The target is a bacterial EthD domain-containing protein: MIKLSVLYPNGDGITFDHDYYVQTHMPLVQDRLGDALKGVGVDRGVGGVGPGEPPAFVAAGHLMFDSVEDFQTSFGPHAAEIQGDVPNFTNATPTVVVNEVLV

The starting design is a 72-residue minibinder: MEELLKKFDEIYERSENKKEFYREAYRVMEEALEELKRELEEEEDSDEFYLKFINMQFIGYNHIGQRAKLKQ

Co-folded model of the target and the binder:
């Protein structure tokens, strides 16, 4: 099981529309990736470590697949559309992490 | 990948409007993906192979989108 995590950094001048992300962007992703998408998680940043510390990431999306190959084959045909929607909800450049799920 | 993003910035500067920018930038992006595929034809189907496509698609298309937002 592979989990692709898209982490949107917090910072000065960063904007993020969580409602659009949850209600429009992530449903678009799920529709286009179809049965290849085995699981989805969406997070809102709440805080960091320490008193009053802001979250390092304002939001995160998690997409689960059986393999890296399965992700690329499902995502590739829709990459332009999916990634082209990102400016509609944020000016952040996401950090993308590809992990194997151990538990 | 720096060279590809530089090409998108050059297209951004010379394009008259958003529609022209998307057309040229997507054409360049598609050519880059095909070129990457050709360069990797001798590689085994592996996670490393697919990660190169994933990386180019995420970074490249995101850059195009963010630049397009700034164009008229």
């Amino acid at each position: 099981m592979i989990k692709l995590s898209v982490l949107y950094p917090n910072g000065d001048g960063i904007t993020f529309d969580h409602d659009y992300y949850v209600q429009t962007h992530m449903p678009l992703v799920q529709d286009r990736l179809g049965d290849a998408l085995k699981g989805v998680g969406v997070d809102r940043g709440v805080g960091g470590v320490g008193p009053g510390e802001p979250p390092a990431f304002v939001a995160a999306g998690h997409l689960m697949f059986d393999s890296v190959e399965d992700f690329q084959t499902s995502f590739g045909p829709h990459a332009a559309e999916i990634q082209g929607d990102v400016p509609n909800f944020t000016n952040a450049t996401p950090t993308v992490v590809v992990n194997e799920v151990l538990v | 990948m720096e060279e590809l993003l530089k090409k998108f910035d050059e297209i951004y500067e010379r394009s008259e409007n958003k529609k022209e920018f998307y057309r040229e930038a997507y054409r360049v992006m598609e050519e880059a993906l095909e070129e990457l595929k050709r360069e990797l034809e001798e590689e085994e189907d592996s996670d490393e192979f697919y990660l190169k496509f994933i990386n180019m698609q995420f970074i490249g298309y995101n850059h195009i989108g963010q630049r397009a937002k700034l164009k008229q």

The site spans the target's helical residues from Val68 to Pro87, strand residues Leu4, Val96 and Val98, and a loop from Thr90 to Pro94. The binder meets it with its third helix, where all substitutions lie unless noted. Every structure and outcome here is a computed prediction, with nothing measured experimentally. Each mutant is built from and compared with the current lead, initially the starting design.

What does Q57I/F58L do? Binder Gln57 hydrogen-bonds to target Gln72 and touches Phe75 and Ala79, while Phe58 nestles among target Leu4, Phe71, Phe75, Gln83 and Val96. Predicted binding is far weaker, and the mutant has no reliable placement. Losing a polar side chain, an aromatic ring or both may be responsible.

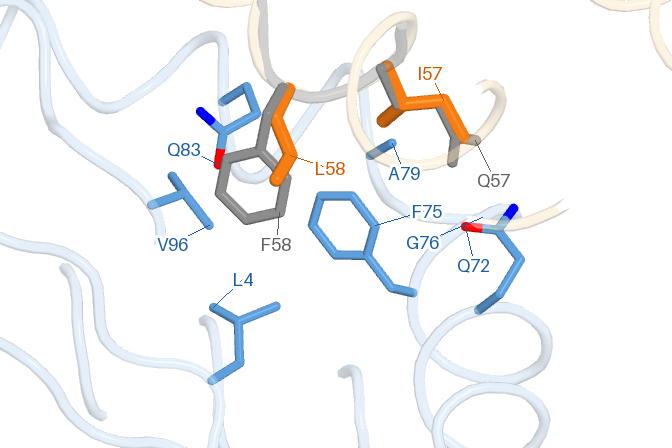
Q57I/F58L overlaid on the earlier pose, with old side chains gray, new ones orange and target residues, including Gln72, Phe75 and Val96, blue. Each close-up shows one of several predicted models, with close polar atoms joined by dashes; the text goes by what most predictions agree on, which may be fewer bonds.

How does L51V/Q57N fare? Binder Leu51 rests against target Val68 and Val98, and Gln57 reaches target Gln72. The pair is predicted to diminish binding sharply, leaving the docking uncertain. Both substitutions keep their chemical character but lose a carbon, so reach may matter.

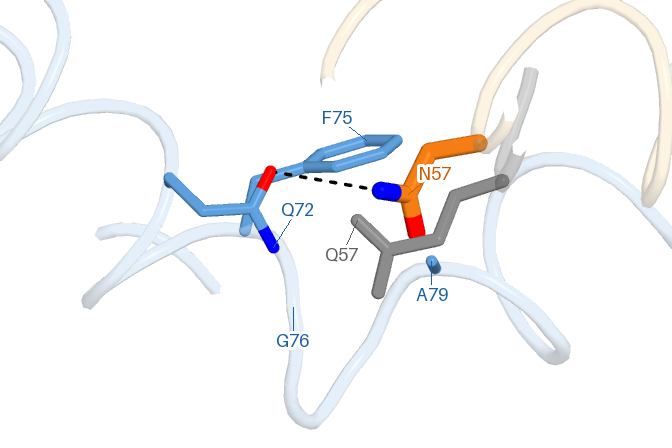
Q57N beside target Gln72, Phe75 and Ala79.

What about I54Q/Y61I? Binder Ile54 touches target Phe71 and Gln72, while Tyr61 lies across target Ala79, Ala80 and Gln83. Predicted binding is much weaker, with no dependable complex. An amide may suit Phe71's neighborhood poorly, and branched isoleucine may not replace a flat ring.

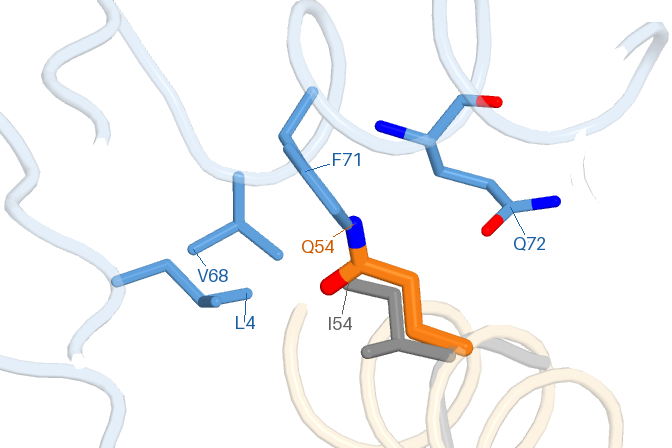
I54Q overlaid on the earlier pose, near target Phe71 and Gln72.

What follows from Y61F/G65Q? Binder Tyr61 covers the target helix around Ala80, and Gly65 only grazes target Pro87. This mutant is predicted to diminish binding. Phe61 keeps the ring's contacts, Gln65 meets Pro87 and binder Asn62 settles against target Thr93, but binder Lys69 stops packing against Pro87. The glutamine may displace the lysine, or the missing hydroxyl may matter.

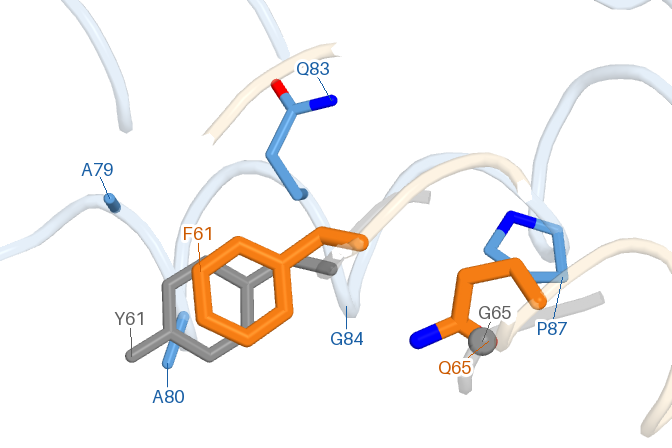
Y61F/G65Q with target Ala79, Ala80, Gln83 and Pro87.

How does Y50F/F53M compare? Binder Tyr50 hydrogen-bonds to target Glu69, and both it and Phe53 touch target Gln72. Predicted binding is about the same, so the current lead stays. Both new residues still meet Gln72, and Phe50 adds target Val68 while giving up the hydrogen bond, which appears dispensable here.

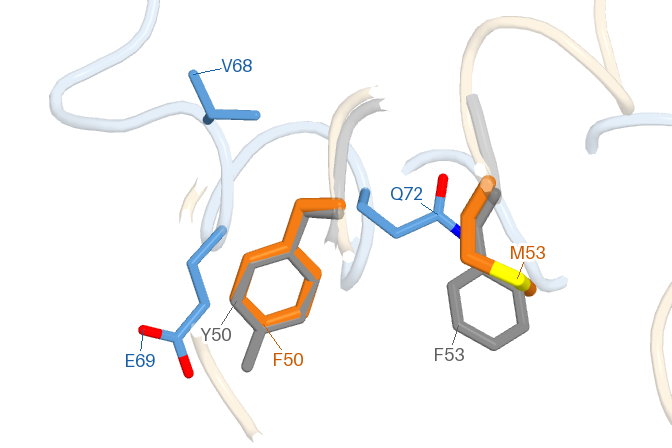
Y50F/F53M facing target Val68, Glu69 and Gln72.

What happens with I54A/Q57A? Together, binder Ile54 and Gln57 cover target Phe71, Gln72, Phe75 and Ala79. The alanines are predicted to diminish binding greatly, and no trustworthy arrangement emerges. Two methyl groups probably leave the middle of the interface underfilled.

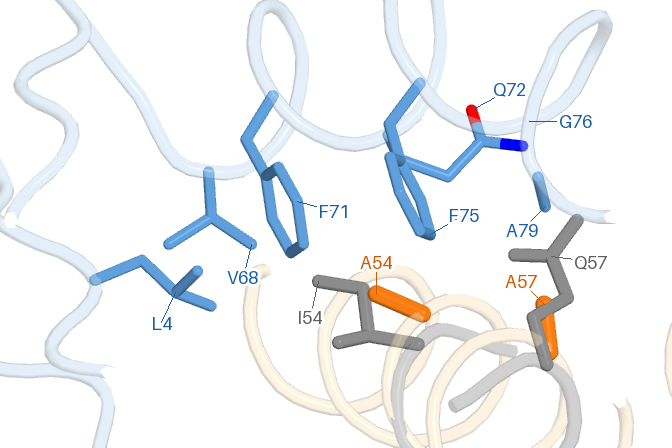
I54A/Q57A among target Phe71, Gln72, Phe75 and Ala79.

What is the effect of I54M/Q66R? Binder Ile54 sits against target Phe71 and Gln72; Gln66 touches target Pro87 and hydrogen-bonds to Thr90's backbone. Predicted binding is weaker. Met54 trades Gln72 for target Val98, and binder Gln57 loses target Phe75. Arg66 hydrogen-bonds to target Thr93 and the backbones of Asn91 and Ala92, but these bonds may not repay the disturbed central packing.

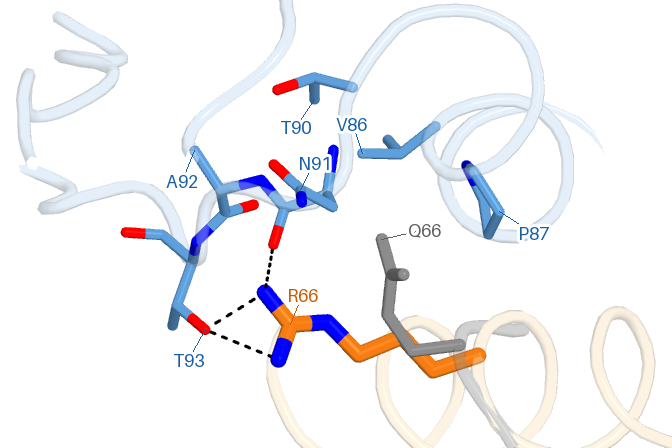
Q66R by target Pro87 and the loop from Thr90 to Thr93.

Where does D47S/F58W leave the design? Binder Asp47 touches target Val68, and Phe58 occupies the hollow lined by target Leu4, Phe71, Phe75 and Val96. Predicted binding becomes far weaker, without a clear bound position. Tryptophan may be too bulky for the hollow, though the serine could also contribute.

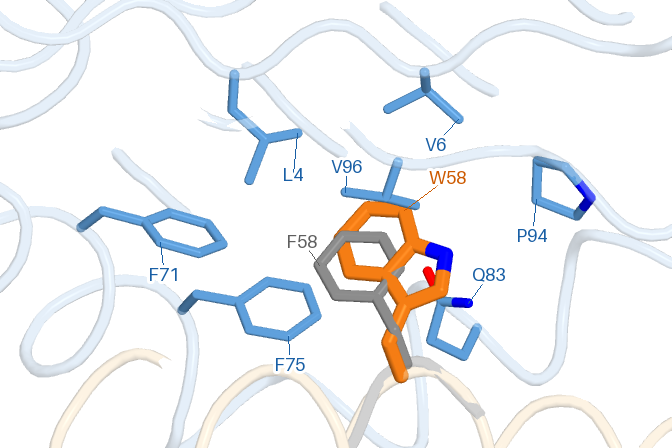
F58W amid target Leu4, Phe71, Phe75 and Val96.

And Y50H/I54E? Binder Tyr50 hydrogen-bonds to target Glu69, while Ile54 leans on target Phe71 and Gln72. These substitutions are predicted to diminish binding severely, and the binder cannot be placed with confidence. Burying a carboxylate beside Phe71 is a likely cost, since charged groups give up water reluctantly.

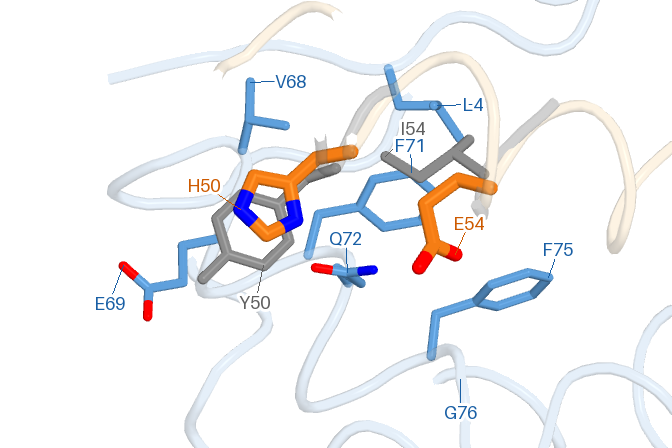
Y50H/I54E near target Glu69, Phe71 and Gln72.

What comes of D47V/Y61M? Binder Asp47 meets target Val68, and Tyr61 spans target Ala79, Ala80 and Gln83. The result is much weaker predicted binding, with no settled pose to inspect. Flexible methionine may cover the small alanines less well than a ring, although the valine's share is unknown.

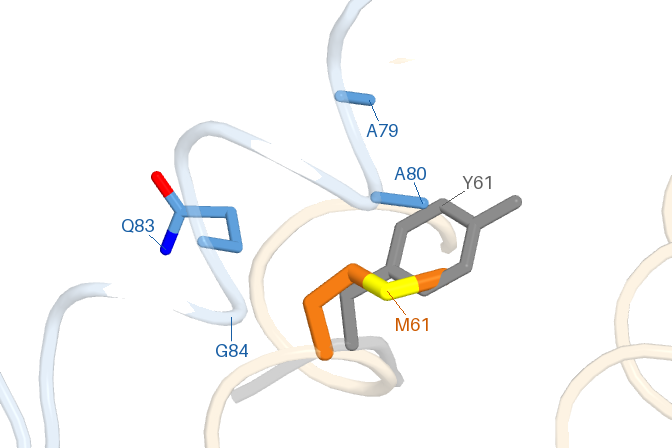
Y61M overlaid on the earlier pose, by target Ala79, Ala80 and Gln83.

How does D47T/L51Y turn out? Binder Asp47 and Leu51 share target Val68, with Leu51 also reaching Val98. Binding is predicted to be weaker. Tyr51 retains both valines, but Thr47 makes no lasting contact and binder Ile54 loses target Gln72. The larger ring may nudge the helix out of its seat.

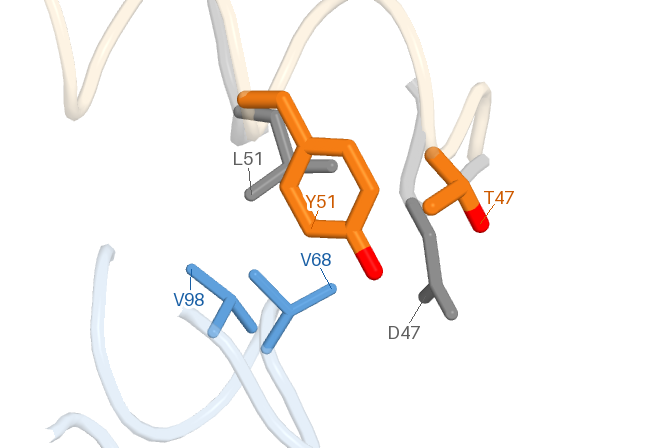
D47T/L51Y with target Val68 and Val98.

What does Y50R/Q57E bring? Binder Tyr50 and Gln57 hydrogen-bond to target Glu69 and Gln72, respectively. Predicted binding is essentially unchanged, and neither substitution is kept. Arg50 forms a salt bridge with Glu69 and a hydrogen bond to Gln72, while Glu57 retains only target Ala79 and binder Phe53 loses Gln72. Gains and losses may cancel.

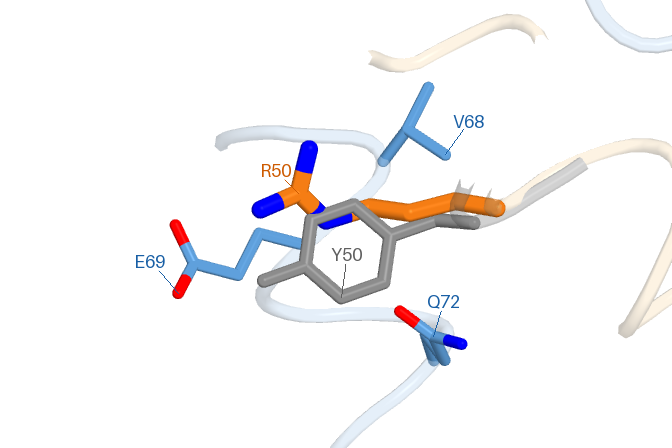
Y50R beside target Val68, Glu69 and Gln72.

What about F58I/N62T? Binder Phe58 sits in the hydrophobic hollow, while Asn62 merely brushes target Gln83, Val86, Thr93 and Pro94. This pair is predicted to boost binding, and the mutant becomes the current lead. Ile58 keeps target Phe75, Gln83 and Val96 but gives up Leu4 and Phe71. Thr62 hydrogen-bonds to Gln83 and packs against Val86, and binder Gln66 gains a bond to the backbone of target Ala92. Threonine's hydroxyl and methyl plausibly suit this mixed surface, though neither substitution can be credited alone.

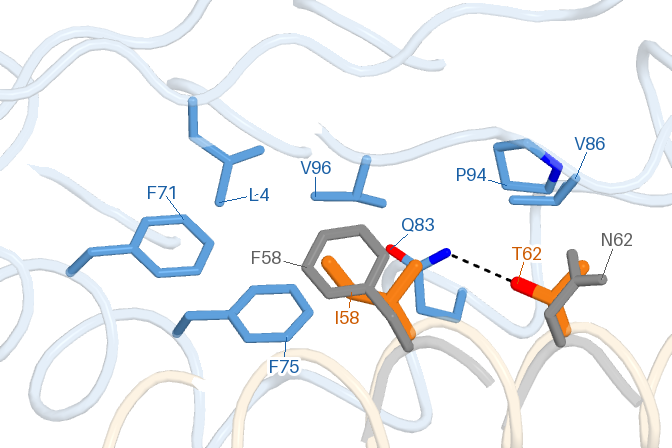
F58I/N62T among target Phe75, Gln83, Val86 and Val96.

How does K6R/Y50R fare? Binder Lys6, in the first helix, has no stable target contact; Tyr50 touches target Glu69 and Gln72. Predicted binding holds about level, and the current lead stands. Arg6 finds no steady partner either. Arg50 again pairs with Glu69 and bonds to Gln72, but binder Gln57 loses its own bond to Gln72, suggesting an even exchange.

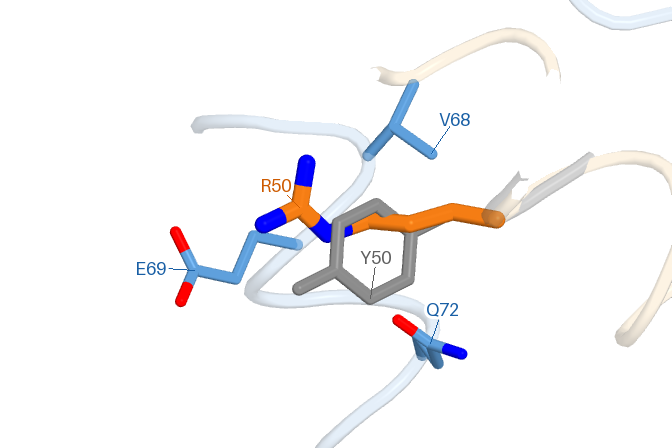
Y50R facing target Val68, Glu69 and Gln72.

What happens with D47L/Y61H? Binder Asp47 borders target Val68, and Tyr61 rests on target Ala79, Ala80 and Gln83. Predicted binding is far weaker. The new residues keep those partners, yet binder Tyr50 loses its bond to target Glu69 while gaining Val68, and binder Leu51 and Ile58 lose target Val68 and Gln83, respectively. The helix may shift, though these changes hardly explain so large a drop.

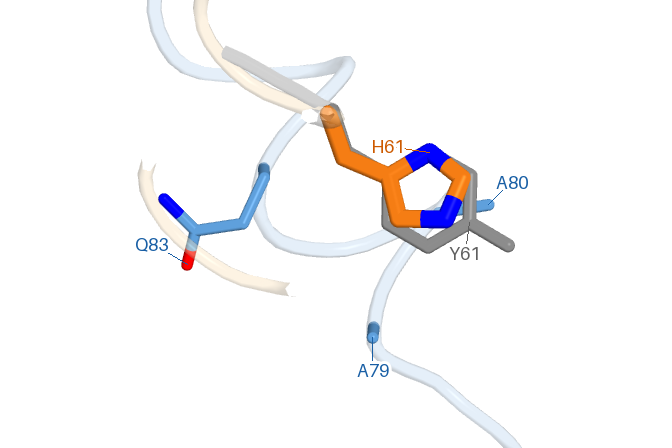
Y61H next to target Ala79, Ala80 and Gln83.

What does G65A/Q66L do? Binder Gly65 scarcely reaches target Pro87; Gln66 touches target Pro87 and Asn91 and bonds to the backbones of Thr90 and Ala92. Predicted binding is stronger, making this mutant the current lead. Ala65 fits against target Gly84 and Pro87, and Leu66 keeps Pro87 and Asn91 without the hydrogen bonds. Binder Tyr50 gains target Val68, while Ile58 loses target Gln83. Nonpolar cover for the proline may help, as may alanine's greater preference for helices.

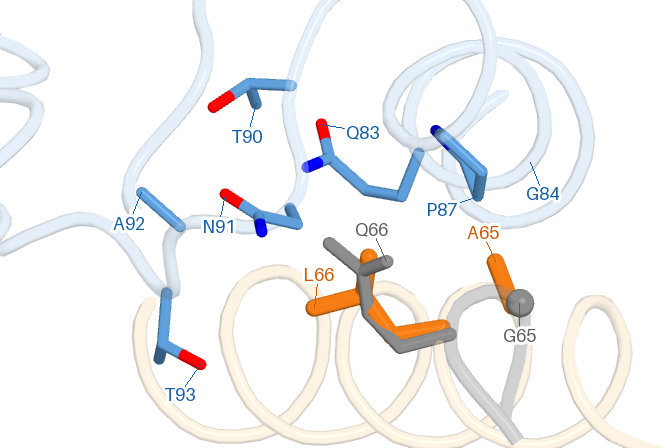
G65A/Q66L with target Gly84, Pro87 and Asn91.

How does Y50R/N55I compare? Binder Tyr50 touches target Val68 and Gln72 and bonds to Glu69, whereas Asn55 has no consistent target partner. The mutant is predicted to diminish binding greatly and is set aside. Arg50 again pairs with Glu69 and takes over binder Gln57's bond to Gln72. Binder Thr62 gains target Pro94, and binder Asp45 no longer sits near the like-charged Glu69. Ile55 makes no regular contact. Arginine's earlier tolerance casts suspicion on the isoleucine, but the contacts do not explain the loss.

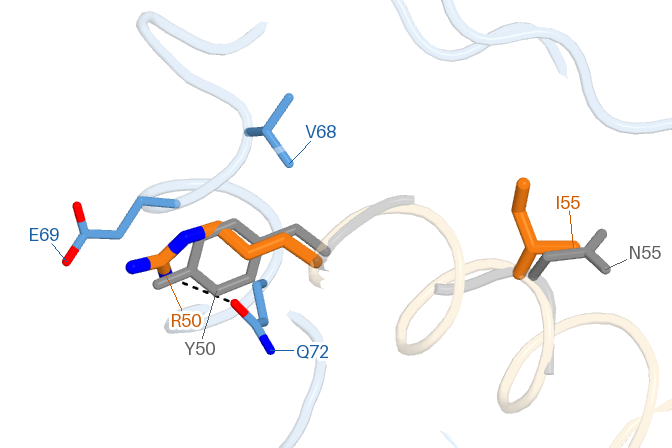
Y50R/N55I with target Val68, Glu69 and Gln72.

The best design overall carries F58I/N62T/G65A/Q66L, with a confidently modelled interface and far stronger predicted binding than the start: MEELLKKFDEIYERSENKKEFYREAYRVMEEALEELKRELEEEEDSDEFYLKFINMQIIGYTHIALRAKLKQ

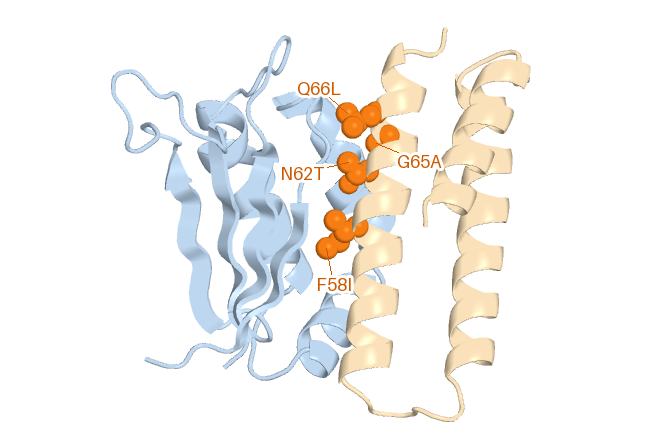
The final complex, with the target pale blue, the binder pale orange and side chains that differ from the start as orange spheres.

What does this target want from a binder? The predictions favor a helix with medium-sized hydrophobic side chains at its center: Leu51 against target Val68 and Val98, Ile54 against target Phe71, and Ile58 against target Phe75 and Val96. Alongside, they favor a long polar residue at binder position 57, Tyr61 over target Ala79 and Ala80, and the small, partly polar Thr62 between target Gln83 and Val86. Around target Pro87, they prefer the binder's nonpolar Ala65 and Leu66, with Lys69 bonding to the proline's backbone. Binder positions 50 and 53 appear more permissive, and a salt bridge to target Glu69 brings no evident predicted gain.

The predictions discourage polar or tiny residues at binder position 54, shortening 57, large rings such as tyrosine at 51 or tryptophan at 58, and replacing Asp47, Asn55 or Tyr61. Because the substitutions come in pairs, each preference at a single position remains an inference.